Designing a nanobody against a type I restriction modification specificity domain from Methylococcaceae

The chemical problem at this site was its mixed character. Made largely of loops, with short stretches of strand and helix, it set aromatic rings and prolines among acidic side chains, an arginine and polar backbone. A binder had to cover the greasy parts without stranding the polar groups beside them. The target was a DNA specificity domain-containing protein of a type I restriction modification system from Methylococcaceae, possibly a single domain of it, and the binder was a nanobody (VHH).

Target sequence: MKLLKQIATIRAGHPFRGKIEEDPNGNARVIQMKDVDAERGVNWDSLVVTDLPGKKQPDWLKPGDLLFAARGNRNFALLLEEVPFDTVLSPHFFHLTVKREAKVLPGFLAWQVNQEPIQQYLQKSSHGSQVQAIGRQELENMALAIPPLEKQHAIVALNKTWQQQLRVMVALTDNMQRTMTGITRQLLRDN

Starting nanobody: EVQLVESGGGLVQTGDSLRLSCAASGSLDGLIEAAWFRQAPGKQRELVARVSSKGSTNYADFAKVRFTISRDTAKQTVYLQMSSLRPEDTAVYYCAVFVRGRNYWGQGTQVTVSS

Co-folded model of the target and the binder:
């Protein structure tokens, strides 16, 4: 068992003073809680564009980083396999980067954080009764099982197959709903 | 898969103009953003300009007045019009796109501006 702080760097999301002011010609995209779904990932089309003042380099997201949703009705991790250029996280997230020496696949880390044992830890560690809020210390002290890389690759591959099957099932459900809507409209219109 | 090929670079004089082109093979359906970056010898890569799928543009300070990014959606081509070139604009210019959750990069085209 290893602690998350031994495996990854943990940085807070970008510190905004208040509401993020939209600027279509701004220099940054911001991932907010409304843009993220644990199962569907990031809705890249909905990201707000804003201007980040100052000359200091923001904590830009890089391909292979993870976000951790530290607030909201669920706490979860997402792997960001790719990101648009000049993208940051809002303060409701932590920015995780797997340390090179840790011998942990980012996809495996995201998968394990989202599994039942870790989710139980997060529930017990959350602050507040209605909104699950996880602090830096609780995140740092998250204990993870780290198998050899070969097993991590196998788990990541299996999870990818599962996600593909889930997408097919959702598409079939959507098609069935469209079919029912079409039949209903036909029946109602033929008079 | 998307592949990007830049063209239009070369050796020019101070004050000249150049138009860089970036042609995409493979579909750009689902494009979020296209961008030009540059990297001078011994320096880090830096953003020059970007354009979103909705047409919003953003430029680095050095480029705001002199450079224009544009797209031809039908040809799947991204352009960088560079005017009033200076020796400090000498660099390899890279095209990049973010499409369906992935970044794709071209191999770059050299721009050299002599005094």
């Amino acid at each position: 068992m290893k602690l998350l702080k031994q495996i990854a760097t943990i940085r807070a999301g970008h510190p905004f003073r208040g509401k993020i002011e939209e600027d279509p010609n701004g220099n940054a995209r911001v991932i907010q809680m409304k843009d993220v779904d644990a199962e569907r990932g990031v809705n890249w089309d909905s990201l707000v564009v804003t201007d980040l003042p100052g000359k200091k380099q923001p904590d830009w997201l890089k391909p292979g980083d993870l976000l951790f949703a530290a607030r909201g009705n669920r706490n979860f991790a997402l792997l960001l396999e790719e990101v648009p250029f000049d993208t940051v996280l809002s303060p409701h997230f932590f920015h995780l980067t797997v340390k090179r020496e840790a011998k942990v696949l980012p996809g495996f880390l995201a998968w394990q954080v989202n599994q039942e044992p870790i989710q139980q830890y997060l529930q017990k560690s959350s602050h507040g009764s209605q909104v699950q809020a996880i602090g830096r210390q609780e995140l740092e002290n998250m204990a993870l099982a780290i198998p050899p890389l070969e097993k991590q690759h196998a788990i990541v591959a299996l999870n990818k197959t599962w996600q593909q099957q889930l997408r097919v099932m959702v598409a079939l459900t959507d098609n069935m709903q469209r079919t029912m809507t079409g039949i209903t409209r036909q029946l109602l219109r033929d008079n | 898969e998307v592949q990007l090929v830049e063209s239009g670079g070369g050796l020019v004089q101070t004050g000249d103009s150049l138009r860089l082109s970036c042609a995409a093979s493979g579909s750009l359906d689902g494009l979020i953003e296209a961008a030009w970056f540059r990297q001078a010898p011994g320096k880090q890569r830096e953003l020059v300009a970007r354009v979103s799928s909705k047409g919003s543009t953003n430029y680095a300070d050095f480029a705001k007045v002199r450079f224009t990014i544009s797209r031809d959606t039908a040809k799947q081509t991204v352009y960088l019009q560079m005017s009033s070139l200076r020796p400090e604009d000498t660099a390899v210019y890279y095209c990049a796109v973010f499409v369906r959750g992935r970044n794709y990069w071209g191999q770059g085209t050299q721009v050299t501006v002599s005094s």

All structures and changes in binding described here were computed predictions, and none was checked by measurement. Residues are numbered sequentially along each chain, without an antibody numbering scheme. Each edit was made to the best design so far, called the working design, and compared with it.

Trial 1. The edit p.Glu33Gln replaced an acid in CDR1 with an amide. The starting design could not be placed reliably on the target, so Glu33 had no contacts to describe. Carrying this edit, the binder was predicted to attach more firmly, and the variant became the working design. Gln33 hydrogen-bonded to the target's Arg29 and packed against its Phe85. A neutral amide was probably easier than a carboxylate to bury beside an aromatic ring, while still offering the arginine a partner.

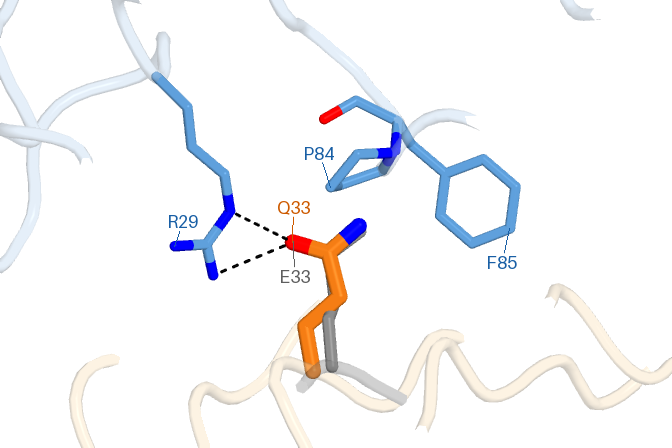
The p.Glu33Gln edit, with the old side chain in gray, the new one in orange, and target residues Arg29, Pro84 and Phe85 in blue. Each close-up shows one of several predicted models, with close polar atoms joined by dashes; the discussion ignores those that don't recur across predictions.

Trial 2. In CDR2, p.Ser56Asp changed a serine that lay against the target's Pro24 and Asn25 and hydrogen-bonded to the Pro24 backbone. The modelling suggested that this might render the binder less potent than the working design, and serine stayed. Asp56 kept only the packing on Pro24. A carboxylate cannot donate a hydrogen bond to a backbone carbonyl, and its extra bulk may have fitted poorly against this loop.

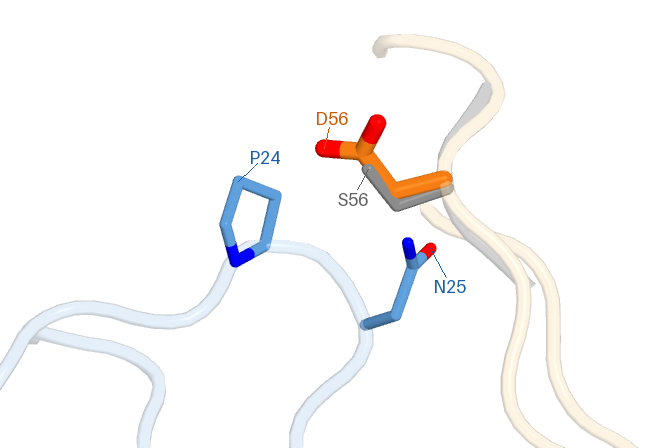
The p.Ser56Asp edit beside target residues Pro24 and Asn25.

Trial 3. The edit p.Arg102Lys exchanged one base for another in CDR3, where the arginine rested against the target's Glu82. I'd call it roughly neutral for predicted binding, and it was not adopted. Lys102 only grazed Glu82, and hydrogen bonds were lost from the binder's Ser56 to the Pro24 backbone and from its Asn103 backbone to Glu82. These details apparently mattered little, perhaps because the positive charge was preserved.

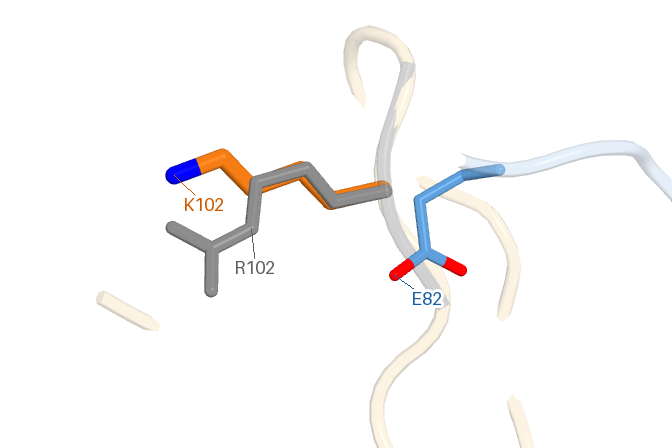
The p.Arg102Lys edit beside target residue Glu82.

Trial 4. With p.Asn58Tyr, an aromatic ring replaced a CDR2 asparagine that hydrogen-bonded to the backbone of the target's Asn25 and packed on its Asn27. In the presence of this edit, computed binding appeared enhanced, and the tyrosine was carried forward. Tyr58 still lay on Asn27 but gave up the hydrogen bond, and the binder's Ser56 lost its bond to the Pro24 backbone. The contacts alone did not explain the gain, though a broad ring may have covered Asn27 better.

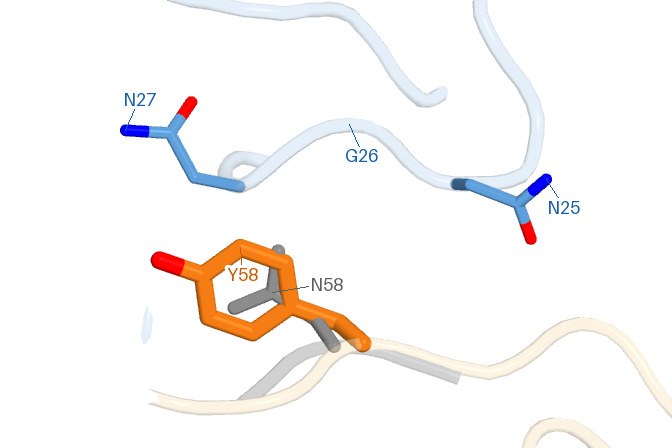
The p.Asn58Tyr edit beside target residues Asn25, Gly26 and Asn27.

Trial 5. The edit p.Ile32Phe enlarged a CDR1 side chain that packed against Trp44 and Asp45 in a target helix. Once it was introduced, the predicted interaction weakened sharply, and isoleucine was retained. The variant had no dependable pose from which to read contacts. My inference was that a rigid ring could not fit where the compact, branched isoleucine had sat.

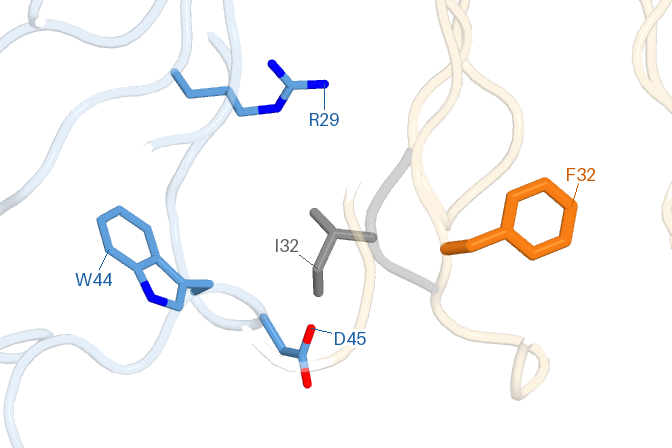
The p.Ile32Phe edit with target residues Arg29, Trp44 and Asp45.

Trial 6. In CDR3, p.Phe98Met altered a residue that touched the target's Trp44, Glu82, Val83 and Pro84, spanning helix and loop. With methionine there, the binder was expected to attach far less firmly, and the edit was dropped. No convincing placement on the target emerged. Methionine is hydrophobic but flexible, and it probably could not supply the flat face that phenylalanine presented to this patch.

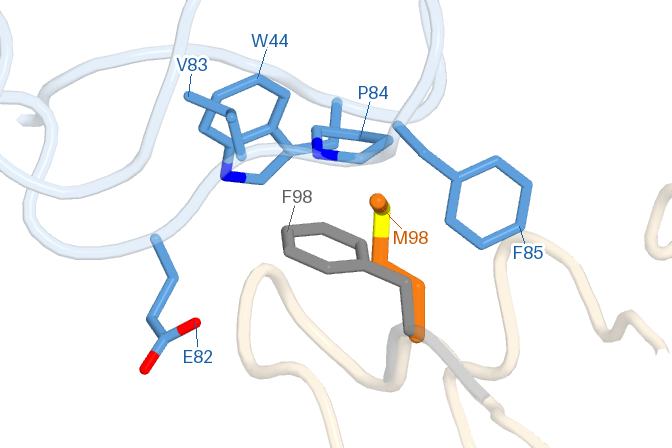
The p.Phe98Met variant laid onto the earlier design's pose, with target residues Trp44, Glu82, Val83, Pro84 and Phe85.

Trial 7. At the same position, p.Phe98Asn put a small amide in place of the ring lying on the target's Trp44 and Glu82 to Pro84. By prediction, this could leave the binder much less potent, so Phe98 stayed. Asn98 reached only Pro84. The binder's Gln33 traded its hydrogen bond to Arg29 for one to the Phe85 backbone, and its Asn103 lost a bond to Glu82. New packing by the binder's Arg50 on Asn27 and Arg102 on Glu82 evidently did not compensate. Asparagine seemed too short and polar to cover the patch.

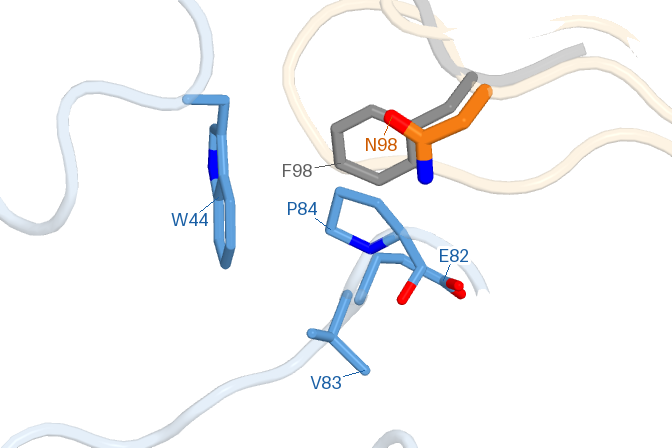
The p.Phe98Asn edit with target residues Trp44, Glu82, Val83 and Pro84.

Trial 8. The edit p.Ser56Thr added a methyl group to the CDR2 serine, which by then simply packed on the target's Pro24. I'd count it a loser for predicted binding, and it was set aside. Thr56 still touched Pro24, but the backbone of neighbouring Thr57 lost its hydrogen bond to the target's Asn25. The binder's Gln33 and Arg50 gained bonds to the backbones of Phe85 and Asn27, respectively. As with aspartate, a larger side chain may have kept CDR2 from settling against the target loop.

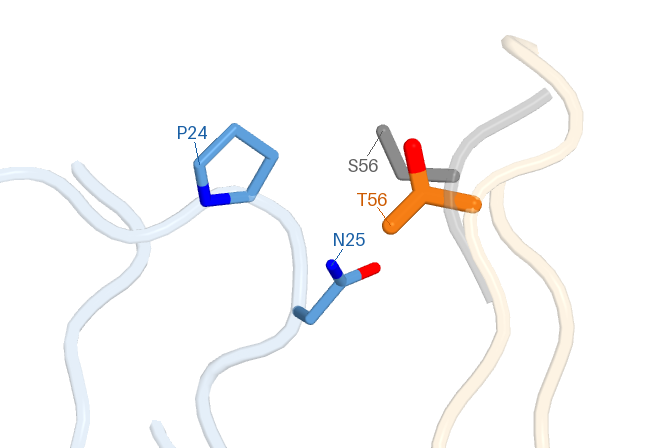
The p.Ser56Thr edit beside target residues Pro24 and Asn25.

Trial 9. The edit p.Arg50Leu made a charged CDR2 position hydrophobic. Arg50 hydrogen-bonded to the target's Gly26 backbone, packed on Phe85 and formed a salt bridge with Asp86, while sitting near the like charge of Arg29. With leucine present, modelled binding appeared greatly diminished, and the arginine was kept. Leu50 merely rested against Asp86. The binder's Gln33 switched from Arg29 to the Phe85 backbone, and its Thr57 lost the bond to Asn25. Arginine's reach and polar contacts apparently outweighed any repulsion from Arg29.

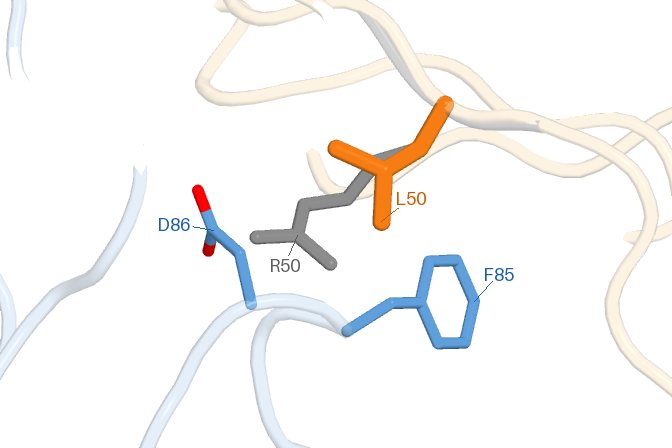
The p.Arg50Leu edit, with the old binder laid onto the new pose and target residues Phe85 and Asp86 drawn.

Trial 10. Back in CDR1, p.Ile32Tyr put a phenol in place of the isoleucine packed on the target's Trp44 and Asp45. Once this edit was made, the computed interaction became far weaker, and the working design stood. As with phenylalanine, the binder could not be positioned with any certainty. The hydroxyl offered no rescue, which suggested that the ring's size or shape was the shared difficulty.

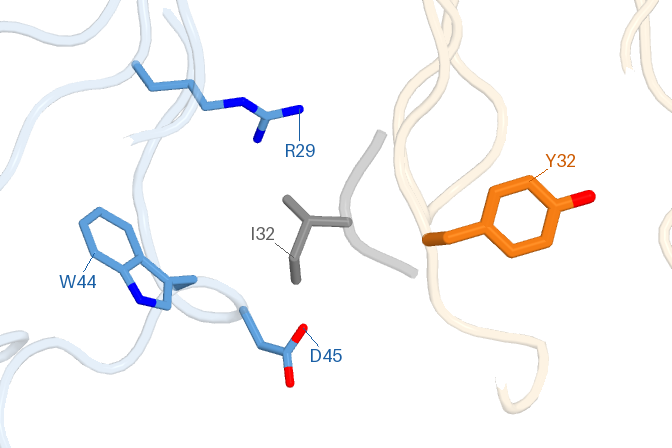
The p.Ile32Tyr variant laid onto the earlier design's pose, with target residues Arg29, Trp44 and Asp45.

Trial 11. The edit p.Tyr58Pro replaced the CDR2 ring that lay on the target's Asn27. Carrying proline, the binder was predicted to attach less firmly, so tyrosine remained. Pro58 packed on Gly26 instead. Hydrogen bonds from the binder's Thr57 to Asn25 and Gln33 to Arg29 disappeared, while its Gln33 and Ser56 gained bonds to the backbones of Phe85 and Pro24, respectively. Proline probably both uncovered Asn27 and constrained the backbone next to Thr57.

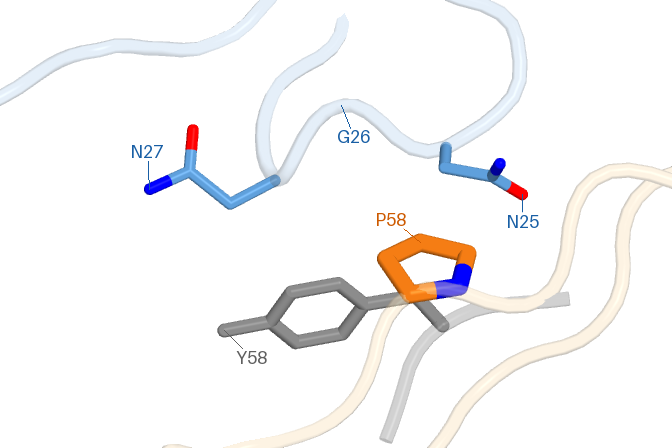
The p.Tyr58Pro edit beside target residues Asn25, Gly26 and Asn27.

Trial 12. With p.Ser56Gly, the CDR2 side chain that packed on the target's Pro24 was removed altogether. The prediction was that this might make the binder far more potent, and the variant became the working design. Gly56 only brushed Pro24 and Asn25, and the new contacts arose elsewhere. The binder's Gln33 packed on Arg29, its Ser52 hydrogen-bonded to that arginine, and its framework Leu47 packed on Phe85. Taken with the aspartate and threonine results, this suggested that less bulk, or glycine's backbone freedom, let the whole binder seat better.

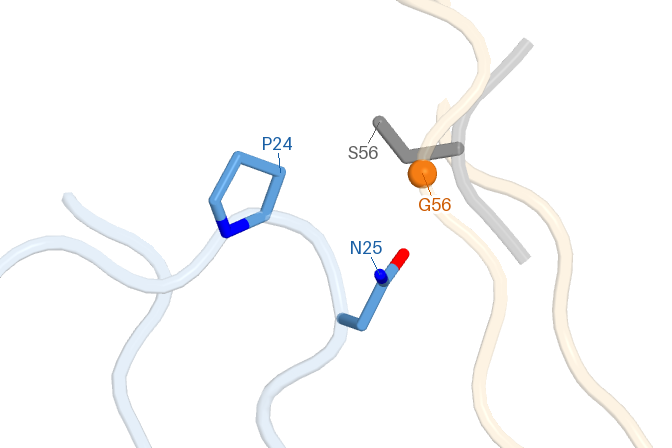
The p.Ser56Gly edit beside target residues Pro24 and Asn25.

Trial 13. The edit p.Arg102Asp reversed the charge of a CDR3 residue that now made only glancing contact with the target's Glu82. I'd call it a heavy loser for predicted binding, and it was rejected. Asp102 touched Glu82 just as lightly, and the binder's Ser52 lost its hydrogen bond to Arg29. Direct contacts explained little here. Since lysine had been tolerated, repulsion between the new carboxylate and the acidic target loop was the likeliest cause.

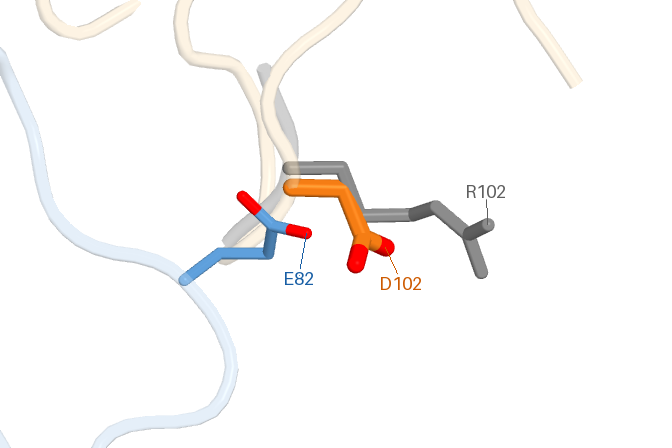
The p.Arg102Asp edit beside target residue Glu82.

Trial 14. In CDR2, p.Ser52Ala deleted the hydroxyl that hydrogen-bonded to the target's Arg29. In the presence of this edit, predicted binding appeared essentially unaffected, and serine was left in place. Ala52 made only faint contact with Arg29. The hydrogen bond therefore seemed to be worth little, perhaps because water could replace it, and its loss was unlikely to account for the previous trial's result.

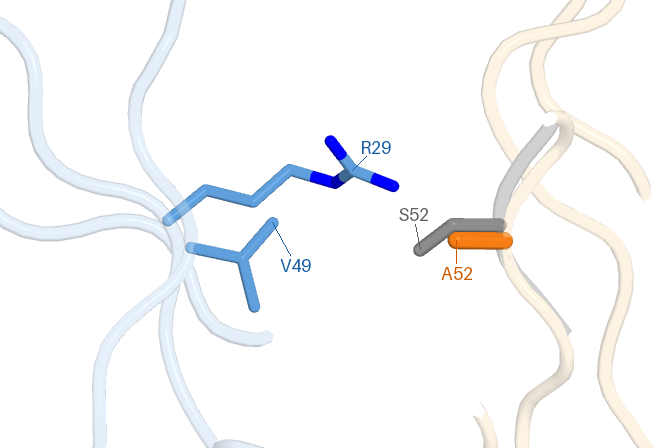
The p.Ser52Ala edit with target residues Arg29 and Val49.

Trial 15. The edit p.Phe98Leu substituted a branched aliphatic side chain for the CDR3 ring on the target's Trp44, Glu82, Val83 and Pro84. Once leucine was introduced, the modelled interaction weakened severely, and the edit was discarded. No trustworthy pose remained. Together with methionine and asparagine, leucine suggested that this patch needed the breadth and flatness of an aromatic ring, and that hydrophobicity alone was insufficient.

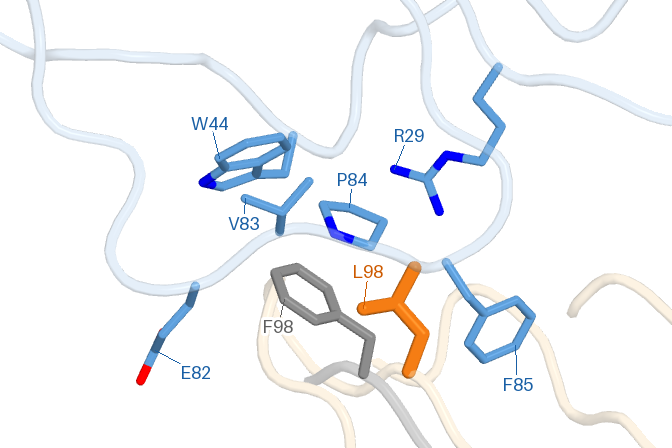
The p.Phe98Leu edit with target residues Arg29, Trp44 and Glu82 to Phe85.

The best design overall came from trial 12 and carried p.Glu33Gln, p.Ser56Gly and p.Asn58Tyr. It was predicted to bind far better than the starting nanobody, and its interface was modelled with confidence.

Final nanobody: EVQLVESGGGLVQTGDSLRLSCAASGSLDGLIQAAWFRQAPGKQRELVARVSSKGGTYYADFAKVRFTISRDTAKQTVYLQMSSLRPEDTAVYYCAVFVRGRNYWGQGTQVTVSS

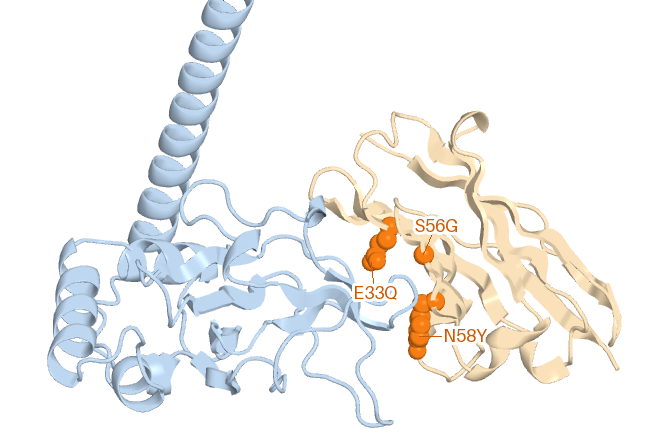
The whole final complex, with the target in pale blue, the binder in pale orange and the side chains that differ from the start as orange spheres.

The predictions favored a binder that gripped the target's nonpolar surface with closely matched shapes. Binder position 98 needed phenylalanine across the target's Trp44 and Glu82 to Pro84, while position 32 preferred isoleucine to an aromatic ring against Trp44 and Asp45. The target's Phe85 was surrounded by the binder's Gln33, Ala35, Phe37, Leu47 and Arg50. Of those, position 33 did better with an amide than an acid, and position 50 with a long, hydrogen-bonding arginine than with leucine. The other three were not varied.

Along the target's Pro24 to Asn27 stretch, the predictions favored glycine at binder position 56 and tyrosine at 58, flanking the backbone hydrogen bond from Thr57 to Asn25. Near the target's Glu82, they favored a basic residue at 102, beside the untested Asn103, which hydrogen-bonded to Glu82 and the Val83 backbone. Position 52 accepted serine or alanine. The changes to avoid, on this computed evidence, were added bulk at 32 or 56, proline at 58, an acid at 33 or 102, and loss of the arginine at 50 or the ring at 98.